# Shaping a minibinder for a Nocardia PilZ domain-containing protein

An arginine, flanked on its strand by a histidine and a lysine, marks this site on a PilZ domain-containing protein from Nocardia. Proline-bearing loops lie nearby.

Target sequence: MTSPYLRIPIDADQGFPQAVRIALGQRIYVLSFSVTVTDETLLASDKPLSLPRPGAYLVLDVSAEQAQGTRILFHRKLVPSLEYGAHELGLVFTELAVHPRNLNGAGAFGSVVTGGVVTRWAS

Starting binder, 67 residues: GIDVERLREIAKRGEGYEFIEDFLEMVADADEETIRREAREYYRDAKVLKEKYGIRVPLEALEEVIR

Backbone model:
């Protein structure tokens, strides 16, 4: 039986950067989402910015918590619909849009980040 | 090893410098097999970014690492 992708509990209204934790047995992975903006004219938008676009990206960092601290396992500017592997995690994202106001705090401004996770080694 | 300055110069011609900096940071302490594998994955992403999203990306620099 093939395991389906489980929804990553991302709440884009909380603002960016933000992180979610995923526990698999005794291992804990931290998925950190941040937005890089290199074209500052995009910050004047009164609507969510679809990502990726020239000048703005949603960046995912995946790290593992270990006895000696955290270790970064994955750092990518996300492309929708591509399947990513980060250690035992399989990841895919389908909707990526971030309103500039969510770069400065929480609020309901129409931002959305939709993604799923699966264990790659359990299939 | 990887010739970092050469990769940066190649990336500047493609206007993909920040993507190469991200890659180099990720593989800073990795062995050659890991570096080549990561470069192939970055290349897959870079092609989609260019073709679908019109983003300037460092394809030539990534090809250099893959070779």
């Amino acid at each position: 039986m093939t395991s389906p992708y489980l929804r990553i509990p991302i709440d884009a209204d909380q603002g960016f950067p933000q992180a979610v934790r995923i526990a698999l047995g005794q291992r804990i992975y931290v998925l950190s989402f941040s937005v890089t903006v290199t074209d500052e004219t995009l910050l004047a938008s009164d609507k969510p910015l679809s990502l990726p676009r020239p000048g703005a990206y949603l960046v995912l960092d995946v790290s593992a918590e270990q006895a000696q601290g955290t270790r970064i396992l994955f750092h990518r500017k996300l492309v929708p619909s591509l399947e990513y592997g980060a250690h035992e995690l399989g990841l895919v994202f389908t909707e990526l849009a971030v309103h500039p106001r969510n770069l400065n705090g929480a609020g309901a401004f129409g931002s959305v980040v939709t993604g799923g996770v699966v264990t790659r080694w359990a299939s | 090893g990887i010739d970092v300055e050469r990769l940066r110069e190649i990336a500047k011609r493609g206007e993909g410098y920040e993507f190469i900096e991200d890659f180099l940071e990720m593989v800073a302490d990795a062995d050659e097999e890991t570096i080549r594998r990561e470069a192939r994955e970055y290349y897959r992403d870079a092609k989609v970014l260019k073709e679908k999203y019109g983003i300037r990306v460092p394809l030539e620099a990534l090809e250099e690492v893959i070779r």

All structures and shifts in binding described here are computed predictions, unconfirmed by measurement. Each variant is made from, and compared with, the current lead, the best design so far. Residues belong to the binder unless marked as the target's.

## Helix 2 and the loop after helix 3

What happens with E15D, F19W, I20F and M26I? Computed binding goes up, and all four swaps carry forward. On helix 2, F19 only grazes target Y57 and K77, whereas the larger W19 rests against both. I26 gives up methionine's contacts with target F74 and H75, while positions 15 and 20 make no lasting contact. The broader ring may help, but its effect is not isolated.

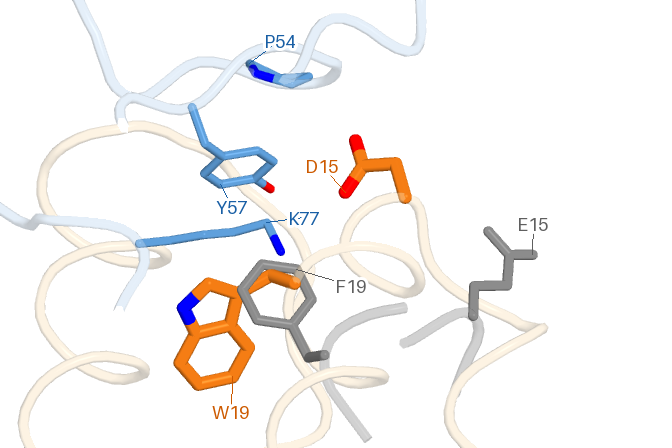
F19W and E15D near target P54, Y57 and K77, with old side chains gray, new ones orange and target residues blue. Here and below, any dashes link polar atoms that lie close in one sampled model; the text follows the consensus of the predictions, so the two can differ.

How do W19F, P58D and I66V fare? Computed binding goes down sharply. W19 lies against target Y57 and K77, while loop residue P58 and helix 4's I66 have no steady target partner. The variant cannot be placed reliably, leaving the cause open.

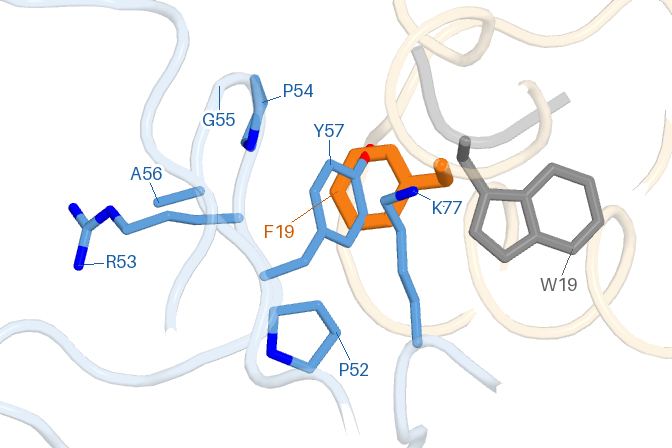
W19F, overlaid on the earlier pose, near target P54, Y57 and K77.

What does P58D do alone? It sends computed binding far down. Neither side chain steadily touches the target, although E18 loses its contact with target T38. Proline's rigidity may hold the loop in a useful shape.

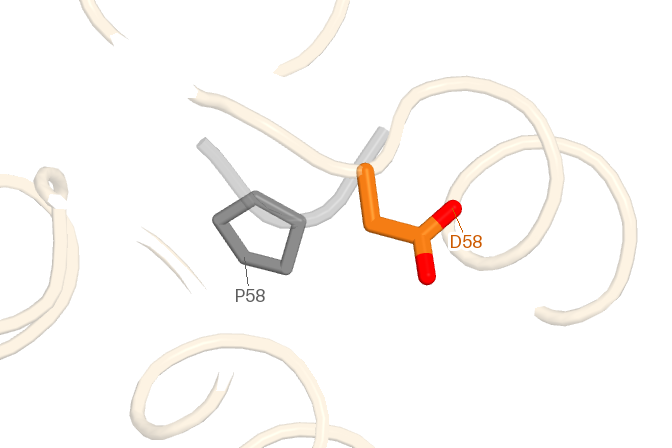
P58D, with no target residue close enough to draw.

What about E18G, D45M, I55E and E64R? Computed binding falls steeply, and no dependable pose emerges. In the current lead, E18 touches target T38, D45 forms a salt bridge with target R76, and I55 covers target P52, R53 and P54. E64 has no steady contact. Removing an ion pair or putting charge against prolines could each be costly.

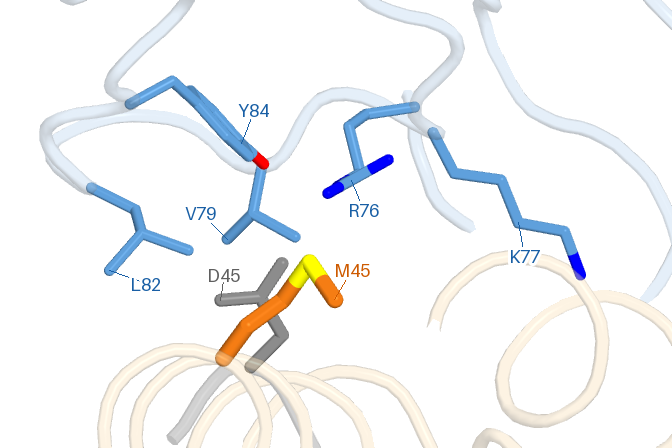
D45M among target R76, V79, L82 and Y84.

Where do G16V, W19F and I55F take the design? Computed binding goes up, making this the current lead. Loop residue F55 keeps isoleucine's contacts with target P52, R53 and P54 and also reaches target Y57, plausibly because a flat ring suits these prolines and tyrosine. F19 trades target Y57 for target V79, and V16 makes no steady contact. D15 now meets target P54, and Y42 hydrogen-bonds to target R76. No single swap can claim the gain.

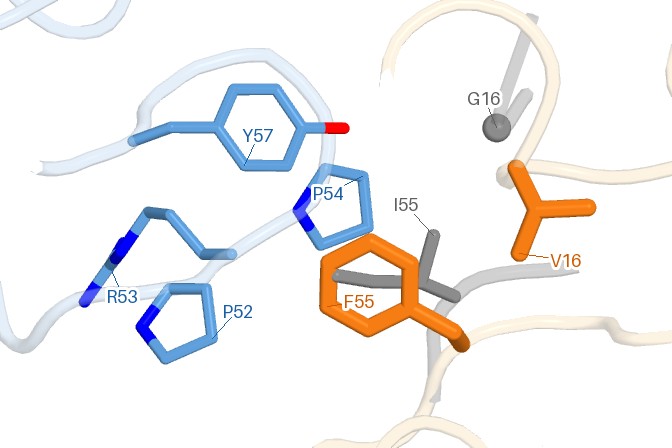
I55F and G16V with target P52, R53, P54 and Y57.

What follows from L24F, on helix 2? Up goes computed binding, and the swap is kept. Position 24 has no lasting target contact before or after, but E18 gains a hydrogen bond to the backbone of target G55, and F19 settles against target Y57. The larger side chain may adjust how the helix sits.

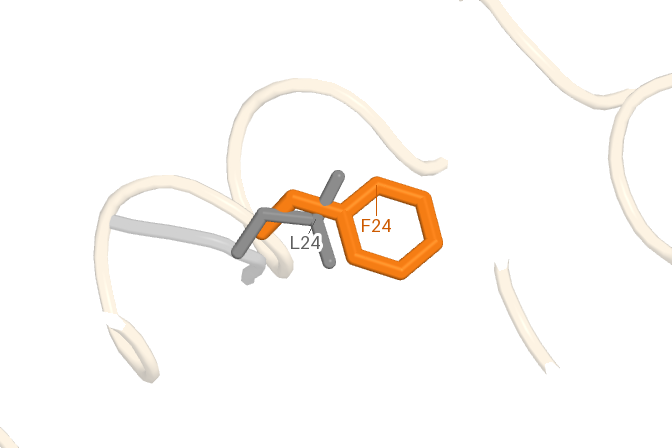
L24F, with no target residue within drawing range.

How does the design respond to E18D, F19S and F55L? Computed binding drops a long way, with no trustworthy pose. In the current lead, E18 hydrogen-bonds to target T38, G55 and Y57, and both phenylalanines touch target Y57. All three replacements are smaller and may fall short of these partners.

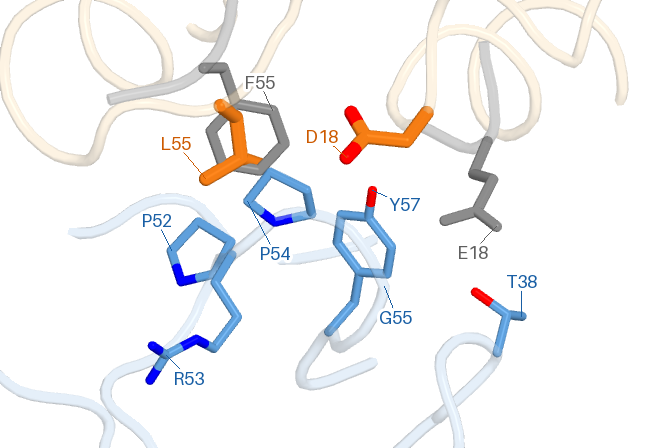
F55L and E18D, overlaid on the earlier pose, near target T38, P54 and Y57.

And with E18S, F19Y and F55I? Computed binding goes far down. S18 keeps only the backbone hydrogen bond to target K77, and I55 lacks phenylalanine's contact with target Y57. Y19 preserves the ring contacts and adds a hydrogen bond to the backbone of target K77, so the losses at 18 and 55 seem likelier causes.

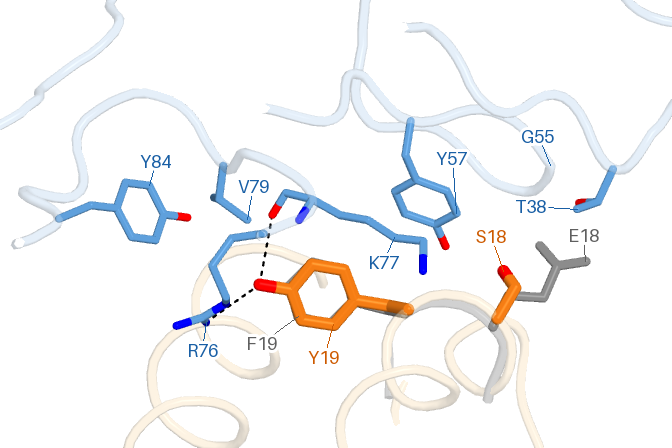
F19Y and E18S near target T38, Y57, K77 and V79.

## The binder's tip and the target's basic strand

What is the effect of D3S? Computed binding stays about level, and the current lead stands. Neither residue at this loop position near the N-terminus steadily engages the target.

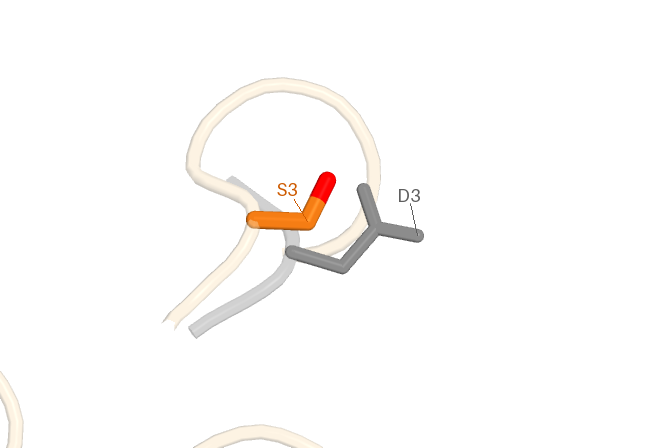
D3S, with no target residue near enough to show.

What does E41F do on helix 3? It takes computed binding down sharply. E41 forms a salt bridge with target R76, which phenylalanine merely brushes. Complementary charge appears more useful here than bulk.

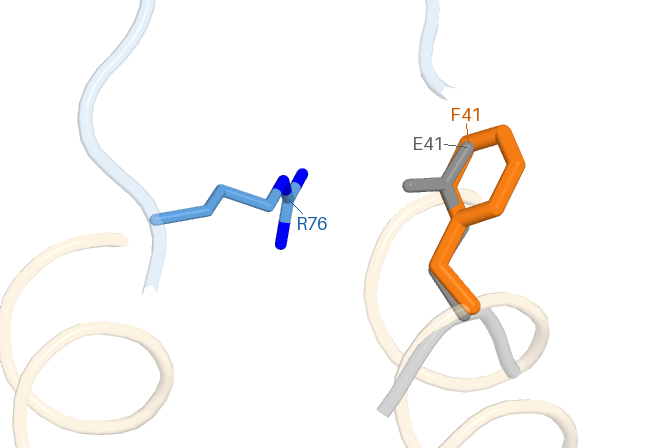
E41F beside target R76.

How do R36E, R37S, D45M and F55E work out? Computed binding goes down heavily. M45 still touches target V79, L82 and Y84, but loses aspartate's salt bridge to target R76 and hydrogen bond to target Y84. E55 lets go of the proline loop, while positions 36 and 37 make no steady contact either way. The binder shifts, bringing Y17 and E18 onto target P54, perhaps because two anchors disappear together.

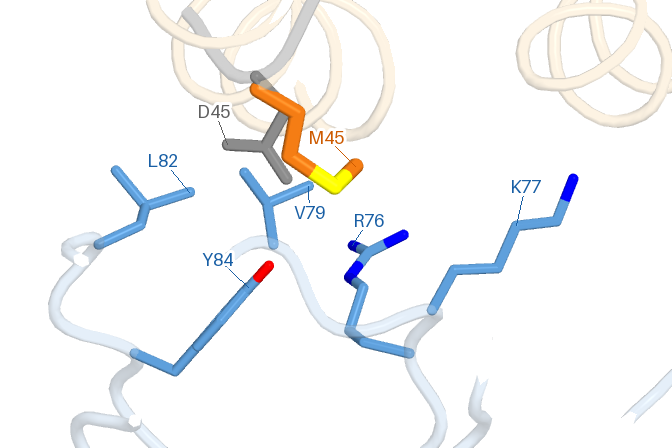
D45M with target R76, K77, V79, L82 and Y84.

What comes of F19E, E41D and R44M? Computed binding plunges, and the placement is uncertain. F19E puts charge where a ring meets target Y57, K77 and V79, and E41D shortens an acid paired with target R76. R44M removes a like charge near that arginine, but R44 also touches target L82 and bonds to the backbone of target E83. These effects cannot be separated.

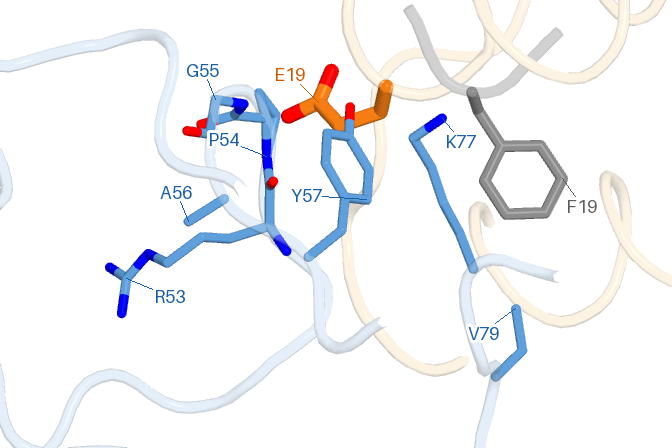
F19E, overlaid on the earlier pose, near target Y57, K77 and V79.

How does D22Y, on helix 2, compare? Computed binding goes down by a wide margin. Tyrosine retains the contact with target H75 but forfeits the salt bridge to target K77. D15 also loses target P54, and E18 its bond to target G55, suggesting that the ion pair helps position this stretch.

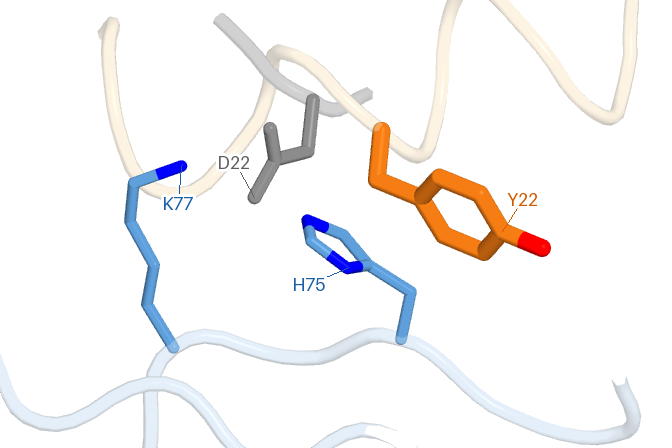
D22Y beside target H75 and K77.

## The target's proline loop and its surroundings

What happens under E41N, Y42E and F55V? Computed binding falls far, without a reliable pose. The swaps neutralize one partner of target R76, remove a ring lying against it, and shrink the side chain covering target P52, R53, P54 and Y57. Any of these could contribute.

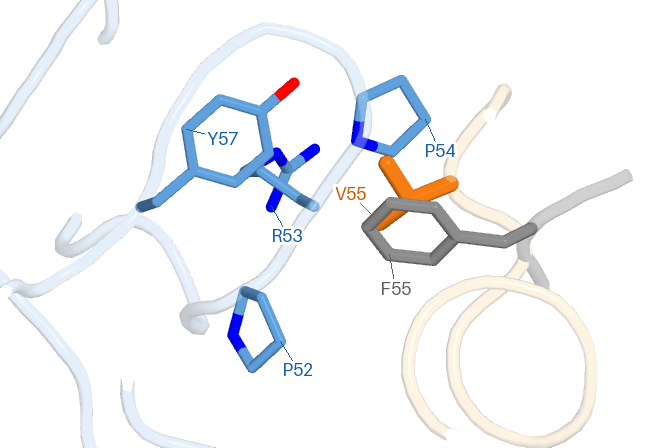
F55V near target P52, R53, P54 and Y57.

What of D15F, E18L, D45I and F55Y? Down goes computed binding, steeply, and the new contacts are uncertain. Leucine and isoleucine cannot reproduce the side-chain hydrogen bonds of E18 to target T38 or D45 to target Y84. That may explain the drop, so the new rings at 15 and 55, positions that meet target P54, cannot be judged separately.

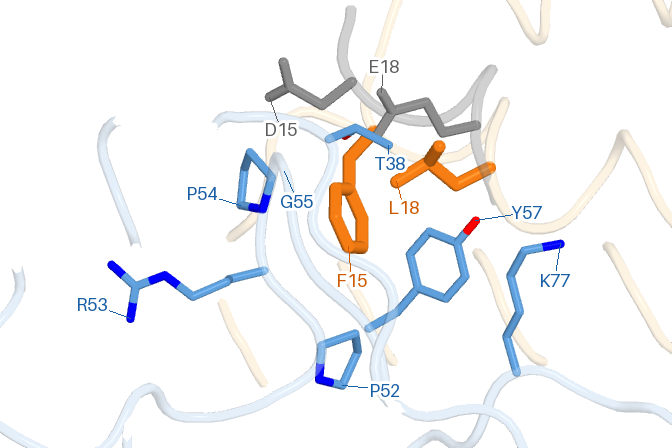
E18L and D15F near target T38, P54, G55 and Y57.

How do D15L, E18N, Y42L and F55L turn out? Computed binding goes down greatly, with no credible placement. L15 replaces an acid beside target P54, and N18 may be too short to reach target T38 and Y57. The other leucines replace rings lying on target R76 and the proline loop, possibly fitting less closely.

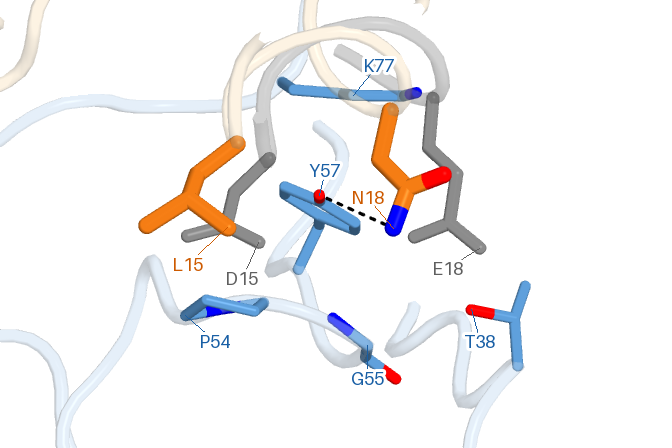
E18N and D15L near target T38, P54, Y57 and K77.

## The whole interface

The best design carries E15D, G16V, I20F, L24F, M26I and I55F, with position 19 back to phenylalanine. Its computed binding is far above the starting binder's, and its interface is predicted with confidence.

Final sequence: GIDVERLREIAKRGDVYEFFEDFFEIVADADEETIRREAREYYRDAKVLKEKYGFRVPLEALEEVIR

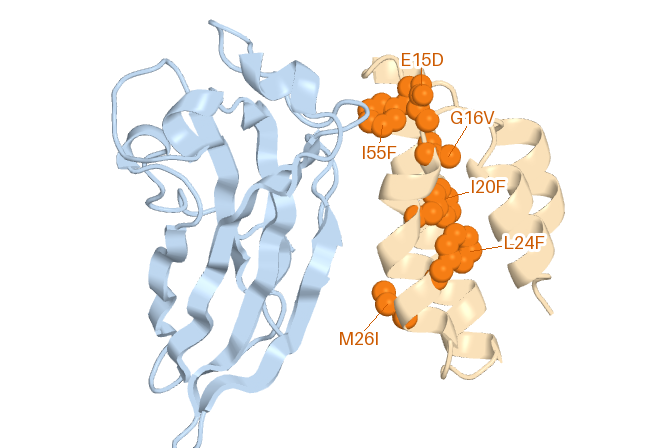
The final complex, target pale blue and binder pale orange, with side chains that differ from the start as orange spheres.

The predictions favor acids facing the basic strand: D22 for target K77, and E41 and D45 for target R76. Single swaps support D22 and E41. Combined swaps suggest keeping D45, a long hydrogen-bonding E18, and aromatic rings at 19 and 55 around target Y57. V48, L49 and Y53, never varied, cover the nonpolar patch of target P52, V79, P80 and L82.

The predictions also favor F24 and P58, although neither steadily touches the target. They disfavor trading salt bridges for hydrophobic bulk and, on the evidence of combined swaps, shortening E18 or placing small or acidic side chains at 19 and 55.